# Editing a nanobody against the phosphatase KdsC

The target was bacterial 3-deoxy-D-manno-octulosonate 8-phosphate phosphatase, KdsC.

Target sequence: MEDKSYKEYLEHISTFILDVDGVLTDGTVTIMTNGDMLRRMNIKDGYALKIAKDAGYNICIISGGNNLGVQKRLEGLGITDIYLGAHHKIDQFEIYLNEKSIKPENVLYMGDDIPDIPVMKLVGLPTCPQDAAIEVKGISKYVSHKLGGKGAVRDVIEQVMKVQDKWNGNFDAKYD

Starting nanobody, numbered sequentially along the chain: EVQLVESGGGLVQAGGSLRLSCVASGIGSSLYLTAWYRQPPGNERDWVATIGRRYINYADSVKGRFTVSRDNAKNTLYLQMNSLEPEDTATYYCWDFLRKIWGQGTLVTVSS

A model of the two together, with the target as the first chain:
Amino acid sequence: MEDKSYKEYLEHISTFILDVDGVLTDGTVTIMTNGDMLRRMNIKDGYALKIAKDAGYNICIISGGNNLGVQKRLEGLGITDIYLGAHHKIDQFEIYLNEKSIKPENVLYMGDDIPDIPVMKLVGLPTCPQDAAIEVKGISKYVSHKLGGKGAVRDVIEQVMKVQDKWNGNFDAKYD
Amino acid sequence: EVQLVESGGGLVQAGGSLRLSCVASGIGSSLYLTAWYRQPPGNERDWVATIGRRYINYADSVKGRFTVSRDNAKNTLYLQMNSLEPEDTATYYCWDFLRKIWGQGTLVTVSS
Repeated sequence: MEDKSYKEYLEHISTFILDVDGVLTDGTVTIMTNGDMLRRMNIKDGYALKIAKDAGYNICIISGGNNLGVQKRLEGLGITDIYLGAHHKIDQFEIYLNEKSIKPENVLYMGDDIPDIPVMKLVGLPTCPQDAAIEVKGISKYVSHKLGGKGAVRDVIEQVMKVQDKWNGNFDAKYD
Repeated sequence: EVQLVESGGGLVQAGGSLRLSCVASGIGSSLYLTAWYRQPPGNERDWVATIGRRYINYADSVKGRFTVSRDNAKNTLYLQMNSLEPEDTATYYCWDFLRKIWGQGTLVTVSS
């Protein structure tokens, strides 16, 4: 596959759609004696999400899991399109795209496991972390060198934004 | 194995209407996210419209004139084309996003 075709895909991305567990997290939970299931999220991924949102990219979270702490963390980054407890991710994917009039070809999706595959087959740029399931890697146009919850999300956001000349390209004007 | 077969193309005068069909055949041939594309003579395929179970979108050039729909019970995708113009002349193809397959195409010729 030519580097030119991958860069062309990056040029057309307007929208990031991300799973939580195994993508924004390392796919583990800490199970507390009271039944709470704590997640650990990466601060560097958070920076990239904030910068992308501020630059006008659409950011959508679709997860089968349902955790208030994850929701509050993402809201603190300015992300409002958060769909937790999504049992059929493809339905929520279509609803979100329809509401925003987004073409599937302009979507970068990062998933890590079998439930992500139906959506990943529909988007222009399917991606995954290095530790994603083999089946997911097989349909990804890009496999990050970073692990889930360890910078994989920032890796792809940074690449898109650099190709589009929007990654920290104007330090003296955009953050006042 | 799933195959897509378009039909309903033909010759029509400008201002006329046609309805195209795309039938998905084969066991397990449920349609999900599908699209119509068209290829004018000597040109590349252009996107026309996309429809899913909860999604519908149109190219600017056909909005208000074309309507995409489908009958899930028959696994059939439709394109109703009204107010046809000579520039709508093309071979029309259906595309299945999930299976990454094209139909064979159906020719629409719009005469002035």

All structures and binding outcomes described here are computed predictions, with no experimental measurement behind them.

## Round 1: Leu33→Met/Arg54→Gly/Phe97→Asn

Carrying these edits, the binder was impaired in predicted binding relative to its parent, the starting design, which was retained. In CDR1, Leu33 had rested against target Pro104 and Leu122, whereas Met33 met Glu94 and Pro104. In CDR2, Gly54 kept the backbone hydrogen bond to target Glu94 but lost arginine's contact with Ile95. In CDR3, Asn97 traded the ring's contact with target Pro104 for packing and a hydrogen bond at Leu122. Lost nonpolar surface may explain the result, though no edit was isolated.

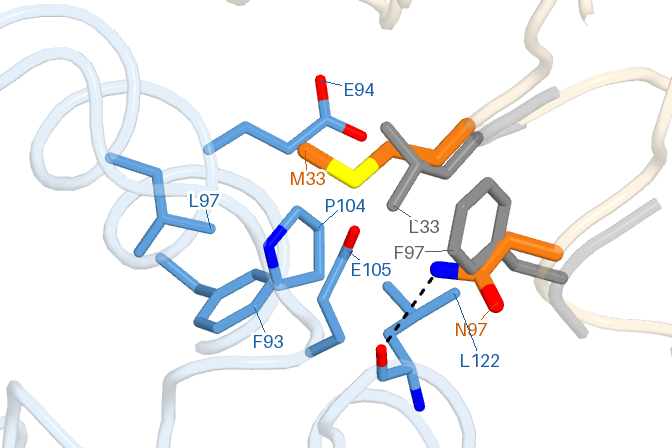
Leu33→Met and Phe97→Asn, with old side chains gray and new ones orange, beside target Glu94, Pro104 and Leu122 in blue. Throughout, dashed lines are the polar contacts of just the one model drawn; only those that persist from model to model count as bonds in the text.

## Round 2: Arg53→Tyr/Asn57→Tyr

The modelled complex with this variant held together far less tightly than the parent's. In the parent's CDR2, Arg53 had hydrogen-bonded through its backbone to target Glu94, and Asn57 had grazed Ser101 and Lys103. With two tyrosines there, the binder could not be placed reliably, so their separate effects were unknown. Both edits were dropped.

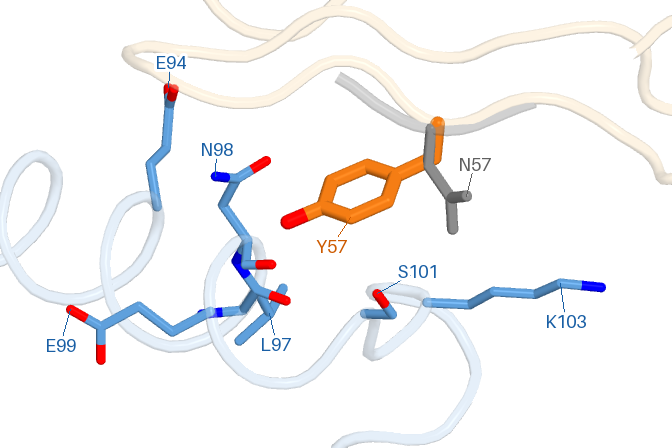
Asn57→Tyr, laid onto the parent's pose, near target Asn98, Ser101 and Lys103.

## Round 3: Gly52→Ala

With Gly52→Ala engineered into the binder, the target was predicted to find it a much looser partner. Gly52 had only brushed target Glu94, yet one added methyl group left no dependable binding pose. Glycine, which stayed, may have been needed for its small size or for a CDR2 backbone conformation that other residues adopt poorly.

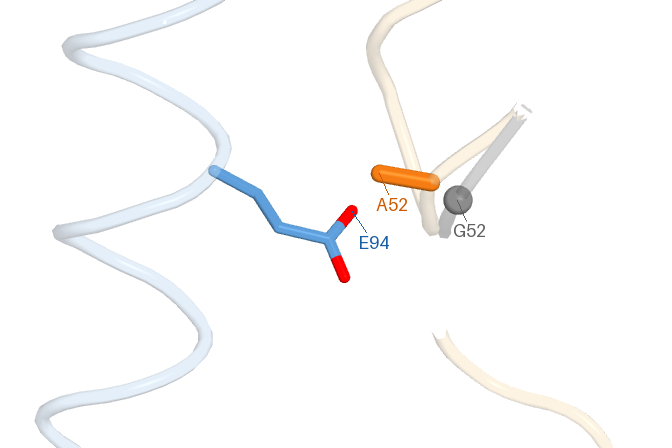
Gly52→Ala, overlaid on the parent's pose, beside target Glu94.

## Round 4: Asn57→Tyr

The Asn57→Tyr variant, built from the parent, was computed to be much the weaker binder and was set aside. Its position on the target was uncertain, showing that this edit alone sufficed for a loss like that of round 2. A rigid ring was perhaps too bulky where asparagine had lightly met target Ser101 and Lys103.

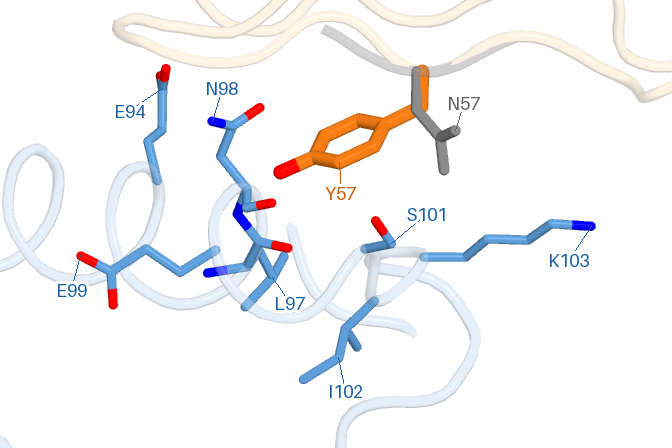
Asn57→Tyr, placed in the parent's pose, with target Asn98, Ser101, Ile102 and Lys103.

## Round 5: Arg53→Thr/Arg54→Lys/Tyr55→Asp

With these edits in place, the target was engaged far worse in the prediction than by the parent. Binder Tyr55 had lain against target Glu94, Leu97 and Asn98 and hydrogen-bonded to the Ile102 backbone, while both arginines held Glu94 through their backbones. The variant had no credible pose and was discarded. Aspartate removed the ring and brought negative charge toward Glu94, a plausible penalty that could not be separated from the other edits.

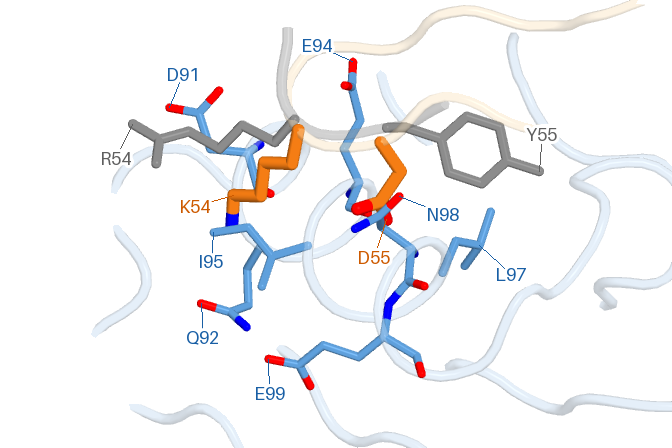
Tyr55→Asp and Arg54→Lys, superposed on the parent's pose, near target Glu94, Ile95, Leu97 and Asn98.

## Round 6: Tyr55→Arg/Phe97→Tyr

Carrying this pair, the binder was severely impaired in predicted binding, and the parent remained. The edits altered both the ring against target Leu97 and Asn98 and the ring against Pro104, and no new contacts could be assigned with confidence. Flexible, charged arginine may have been a poor substitute for Tyr55, but this round alone could not apportion the loss.

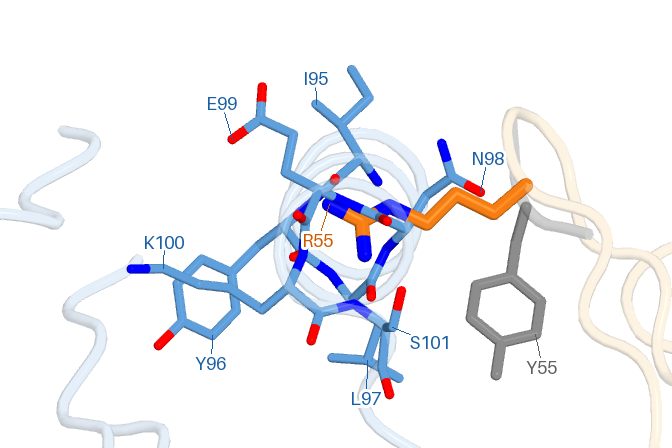
Tyr55→Arg, laid onto the parent's pose, near target Leu97, Asn98 and Ser101.

## Round 7: Tyr55→Lys/Phe97→Trp

The complex with this variant was expected to be far less tight than with the parent, which was kept. No trustworthy pose emerged. Lysine lacked the flat face that binder Tyr55 had offered to the target helix, and tryptophan may have crowded the spot where Phe97 met target Pro104. Either could have been responsible.

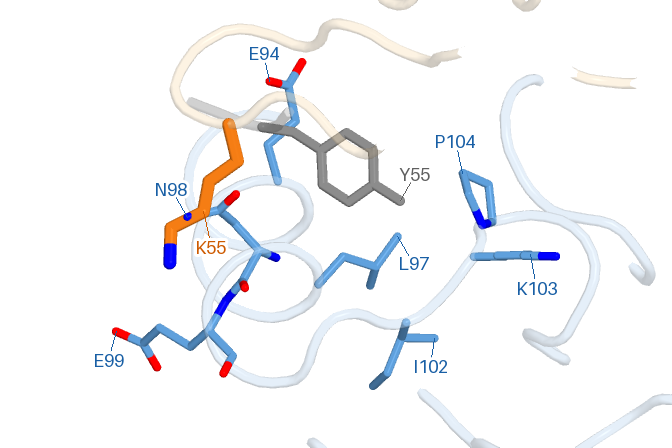
Tyr55→Lys, overlaid on the parent's pose, with target Glu94, Leu97, Asn98 and Ile102.

## Round 8: Leu98→Lys

Once Leu98→Lys was introduced, the target was predicted to find the binder a far looser partner. Binder Leu98 had leaned on target Lys121, whose long hydrocarbon stem can accommodate a nonpolar neighbour. The variant could not be positioned with confidence, possibly because it brought two positive charges together. Leucine stayed.

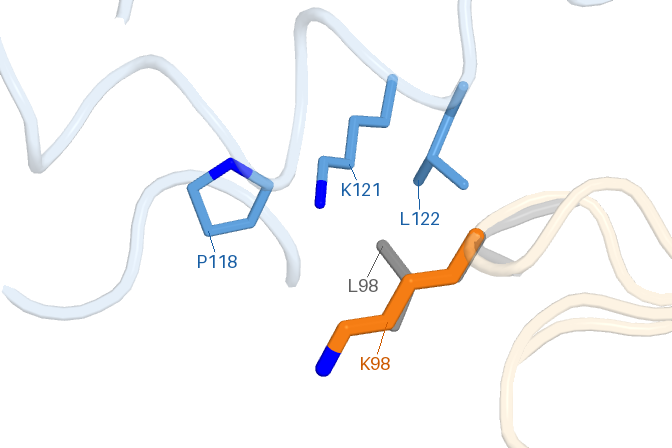
Leu98→Lys, placed in the parent's pose, beside target Pro118, Lys121 and Leu122.

## Round 9: Tyr32→Thr/Tyr55→Ser/Leu98→Lys

Built from the same parent, this variant was modelled as by far the weaker binder and went no further. Binder Tyr32 had made no persistent contact, whereas Tyr55 and Leu98 had both packed against the target. No reliable pose remained. Since Leu98→Lys had done as much alone, little was learned about the other edits.

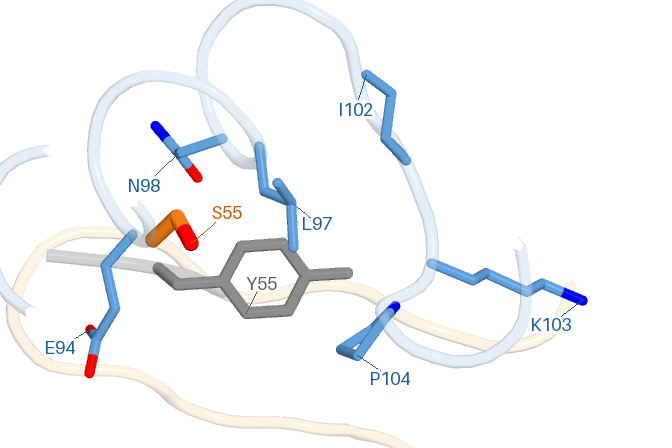
Tyr55→Ser, superposed on the parent's pose, near target Leu97, Asn98 and Ile102.

## Round 10: Gly52→Tyr

With Gly52→Tyr in place, predicted engagement of the target was far worse than by the parent, and glycine was again retained. Its slight touch on target Glu94 gave way to an unresolved binding arrangement. Both a small and a large side chain had now been costly, suggesting that this position tolerated little besides glycine.

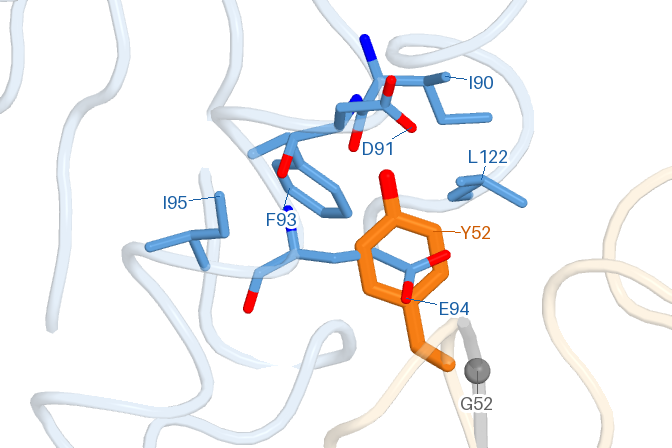
Gly52→Tyr, laid onto the parent's pose, among target Ile90, Phe93, Glu94 and Leu122.

## Round 11: Leu33→Ile/Tyr55→Pro

Carrying these edits, the binder was greatly impaired in computed binding, and neither was kept. No convincing pose was found. Isoleucine shifted the branch point of a side chain that had touched target Pro104 and Leu122. Proline removed the Tyr55 ring and may also have distorted the neighbouring backbone, which bonded to target Glu94 and Asn98.

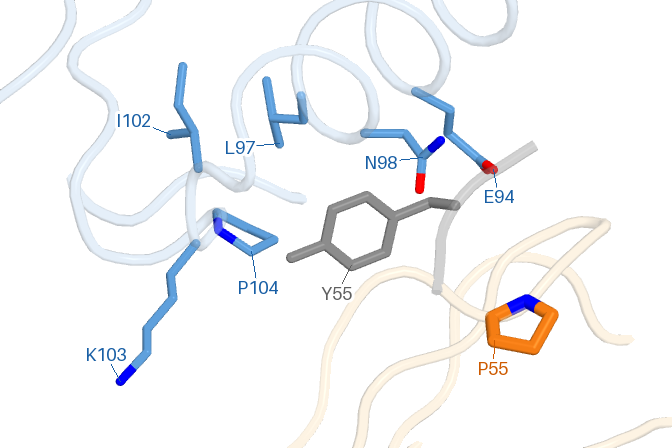
Tyr55→Pro, overlaid on the parent's pose, with target Glu94, Leu97, Asn98 and Ile102.

## Round 12: Arg53→Asn/Asn57→Gln

The modelled complex with this variant held together more tightly than the parent's. Asn53 preserved the backbone hydrogen bond to target Glu94. Where Asn57 had only skimmed the surface, Gln57 hydrogen-bonded to target Asn98, including its backbone, and both bonded to and packed against Ser101. An extra methylene plausibly brought the amide within reach without tyrosine's bulk, although neither edit was tested alone. The variant became the parent.

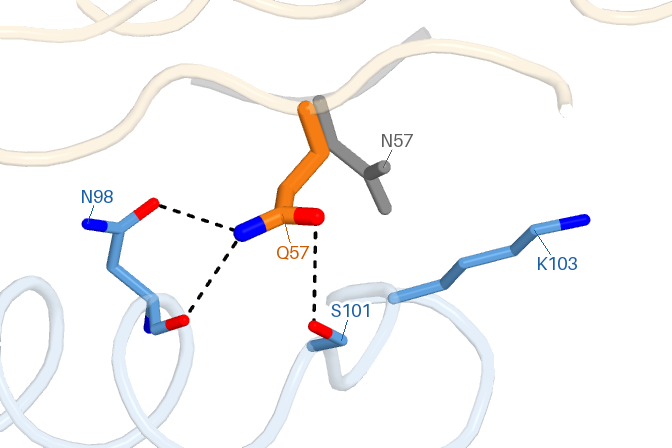
Asn57→Gln beside target Asn98, Ser101 and Lys103.

## Round 13: Asn53→Arg/Lys100→Glu

With this pair engineered in, the target was expected to find the binder a much looser partner, so the parent stood. The restored Arg53 kept its backbone bond to target Glu94, and Arg54 gained packing there. Binder Glu100, however, made no lasting contact, whereas Lys100 had hydrogen-bonded to the backbone of target Lys121. A carboxylate cannot donate such a bond, which may explain the loss, though the reversion at position 53 could also have contributed.

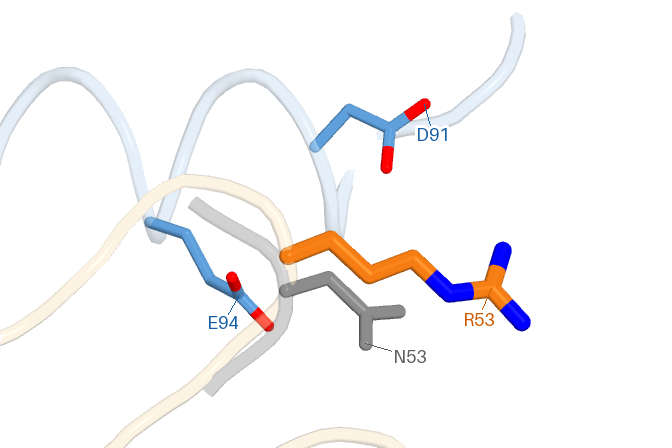
Asn53→Arg near target Asp91 and Glu94.

## Round 14: Phe97→Tyr

The Phe97→Tyr variant was predicted to be a stronger binder than its parent, which it replaced. The ring stayed against target Pro104 and gained packing and a hydrogen bond with Glu105, while binder Leu98 also reached target Leu122. The added hydroxyl apparently supplied a donor for the carboxylate without sacrificing aromatic contact. This pointed to Tyr55→Arg as the likelier liability in round 6, albeit on a different parent.

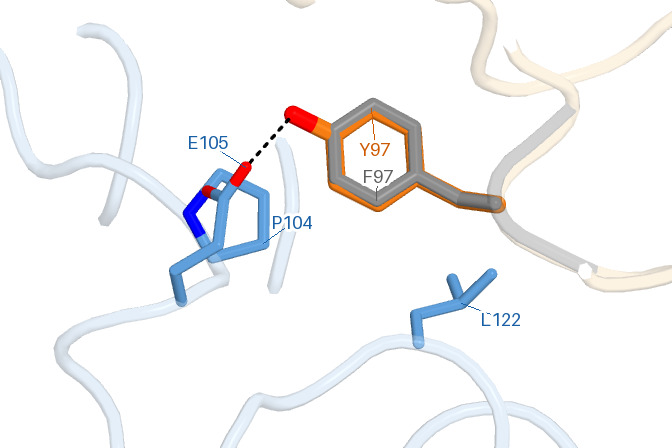
Phe97→Tyr with target Pro104, Glu105 and Leu122.

## Round 15: Gln57→Asp

With Gln57→Asp in place, the target was engaged far worse in the model than by the parent. Asp57 formed a salt bridge with target Lys103 but gave up glutamine's hydrogen bonds to Asn98 and Ser101. Binder Tyr32 also lost contacts that it had by then made with target Glu94 and Leu122. The new charge pair seemingly could not repay these losses, and glutamine was kept.

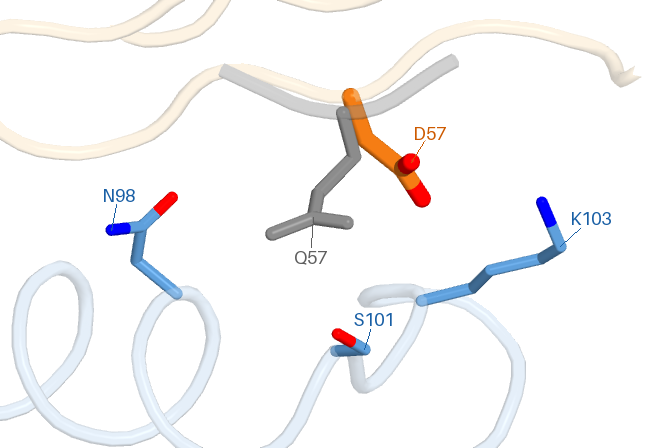
Gln57→Asp beside target Asn98, Ser101 and Lys103.

## Round 16: Tyr55→Thr/Tyr97→Gln

Carrying both edits, the binder was sharply impaired in predicted binding, and the parent was retained. Tyr55 had spanned target Glu94, Leu97, Asn98 and Ile102, and Tyr97 had held Pro104 and Glu105. The variant lacked a well-defined pose, presumably because smaller polar side chains could not replace the packing of one or both rings.

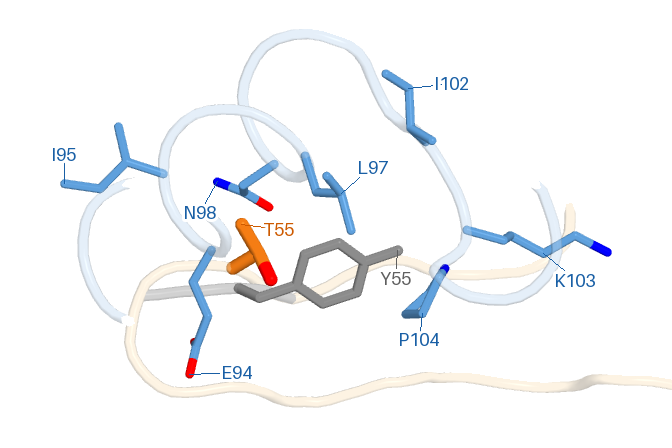
Tyr55→Thr, placed in the parent's pose, near target Glu94, Leu97, Asn98 and Ile102.

## Round 17: Ser29→Gly/Ser30→Arg/Arg54→Tyr

The complex with this variant was computed to be tighter than the parent's. Tyr54 retained arginine's backbone bond to target Glu94 and contact with Ile95, and extended the packing to Asp91 and Glu94. Neither serine had made steady contact; Gly29 likewise made none, and Arg30 just grazed target Asp91. Binder Leu33 gained contact with target Glu94, while Tyr32 lost its hold on Glu94 and Leu122, suggesting that this hold was not the main issue in round 15. Broader coverage of the helix was a plausible source of the gain, but the edits were tested only together, and all were carried forward.

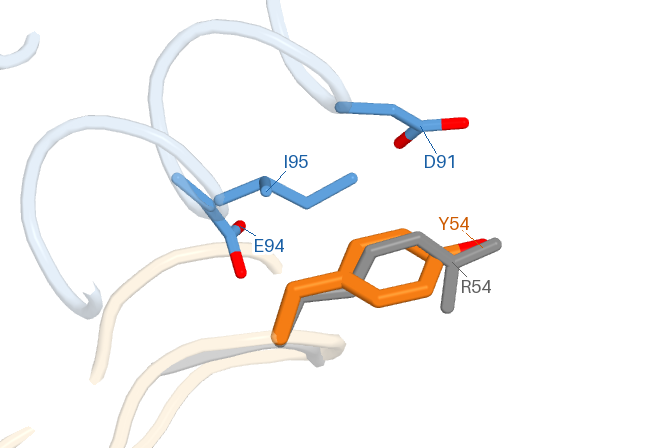
Arg54→Tyr against target Asp91, Glu94 and Ile95.

## Round 18: Tyr54→Trp

With Tyr54→Trp engineered into the binder, the target was predicted to find it an essentially unchanged partner. Trp54 covered the same target residues, Asp91, Glu94 and Ile95, kept the backbone bond and added a hydrogen bond to Asp91. That bond brought no evident benefit, perhaps because it merely replaced bonds to water. Tyrosine stayed.

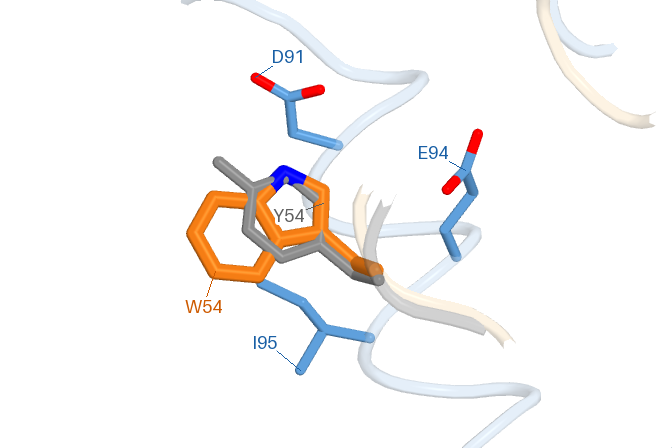
Tyr54→Trp against target Asp91, Glu94 and Ile95.

## The final design and what the target favored

The best design came from round 17 and was predicted to bind far better than the start, with a confidently modelled interface. It carried Ser29→Gly/Ser30→Arg/Arg53→Asn/Arg54→Tyr/Asn57→Gln/Phe97→Tyr.

Final sequence: EVQLVESGGGLVQAGGSLRLSCVASGIGGRLYLTAWYRQPPGNERDWVATIGNYYIQYADSVKGRFTVSRDNAKNTLYLQMNSLEPEDTATYYCWDYLRKIWGQGTLVTVSS

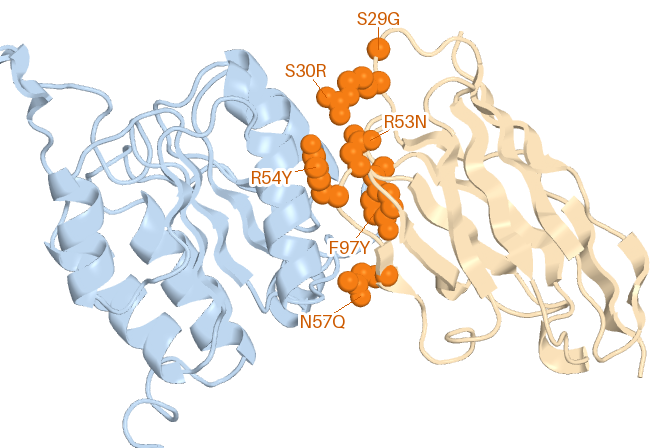
The whole final complex, with the target pale blue, the binder pale orange and side chains that differ from the start as orange spheres.

The predictions favored a CDR2 fitted closely along the target helix from Asp91 to Asn98. This meant glycine at binder position 52, tyrosine or tryptophan at 54, tyrosine at 55, and glutamine's long neutral amide at 57, with backbone hydrogen bonds from positions 53, 54 and 56. In CDR3, they favored a hydroxyl-bearing ring at 97 for target Pro104 and Glu105, a nonpolar side chain at 98 for Pro118, Lys121 and Leu122, and probably a donor such as lysine at 100 for the Lys121 backbone. Binder Tyr32 and Leu33 added packing, while the unedited framework residues Tyr37 and Trp47 met target Glu105 and Lys103, respectively.

The predictions disfavored added bulk at binder position 52, tyrosine or aspartate at 57, and lysine at 98. Every variant lacking Tyr55 also fared far worse, as did the one with glutamate at 100, though always alongside other edits. Overall, they favored keeping existing contacts and extending them with uncharged side chains.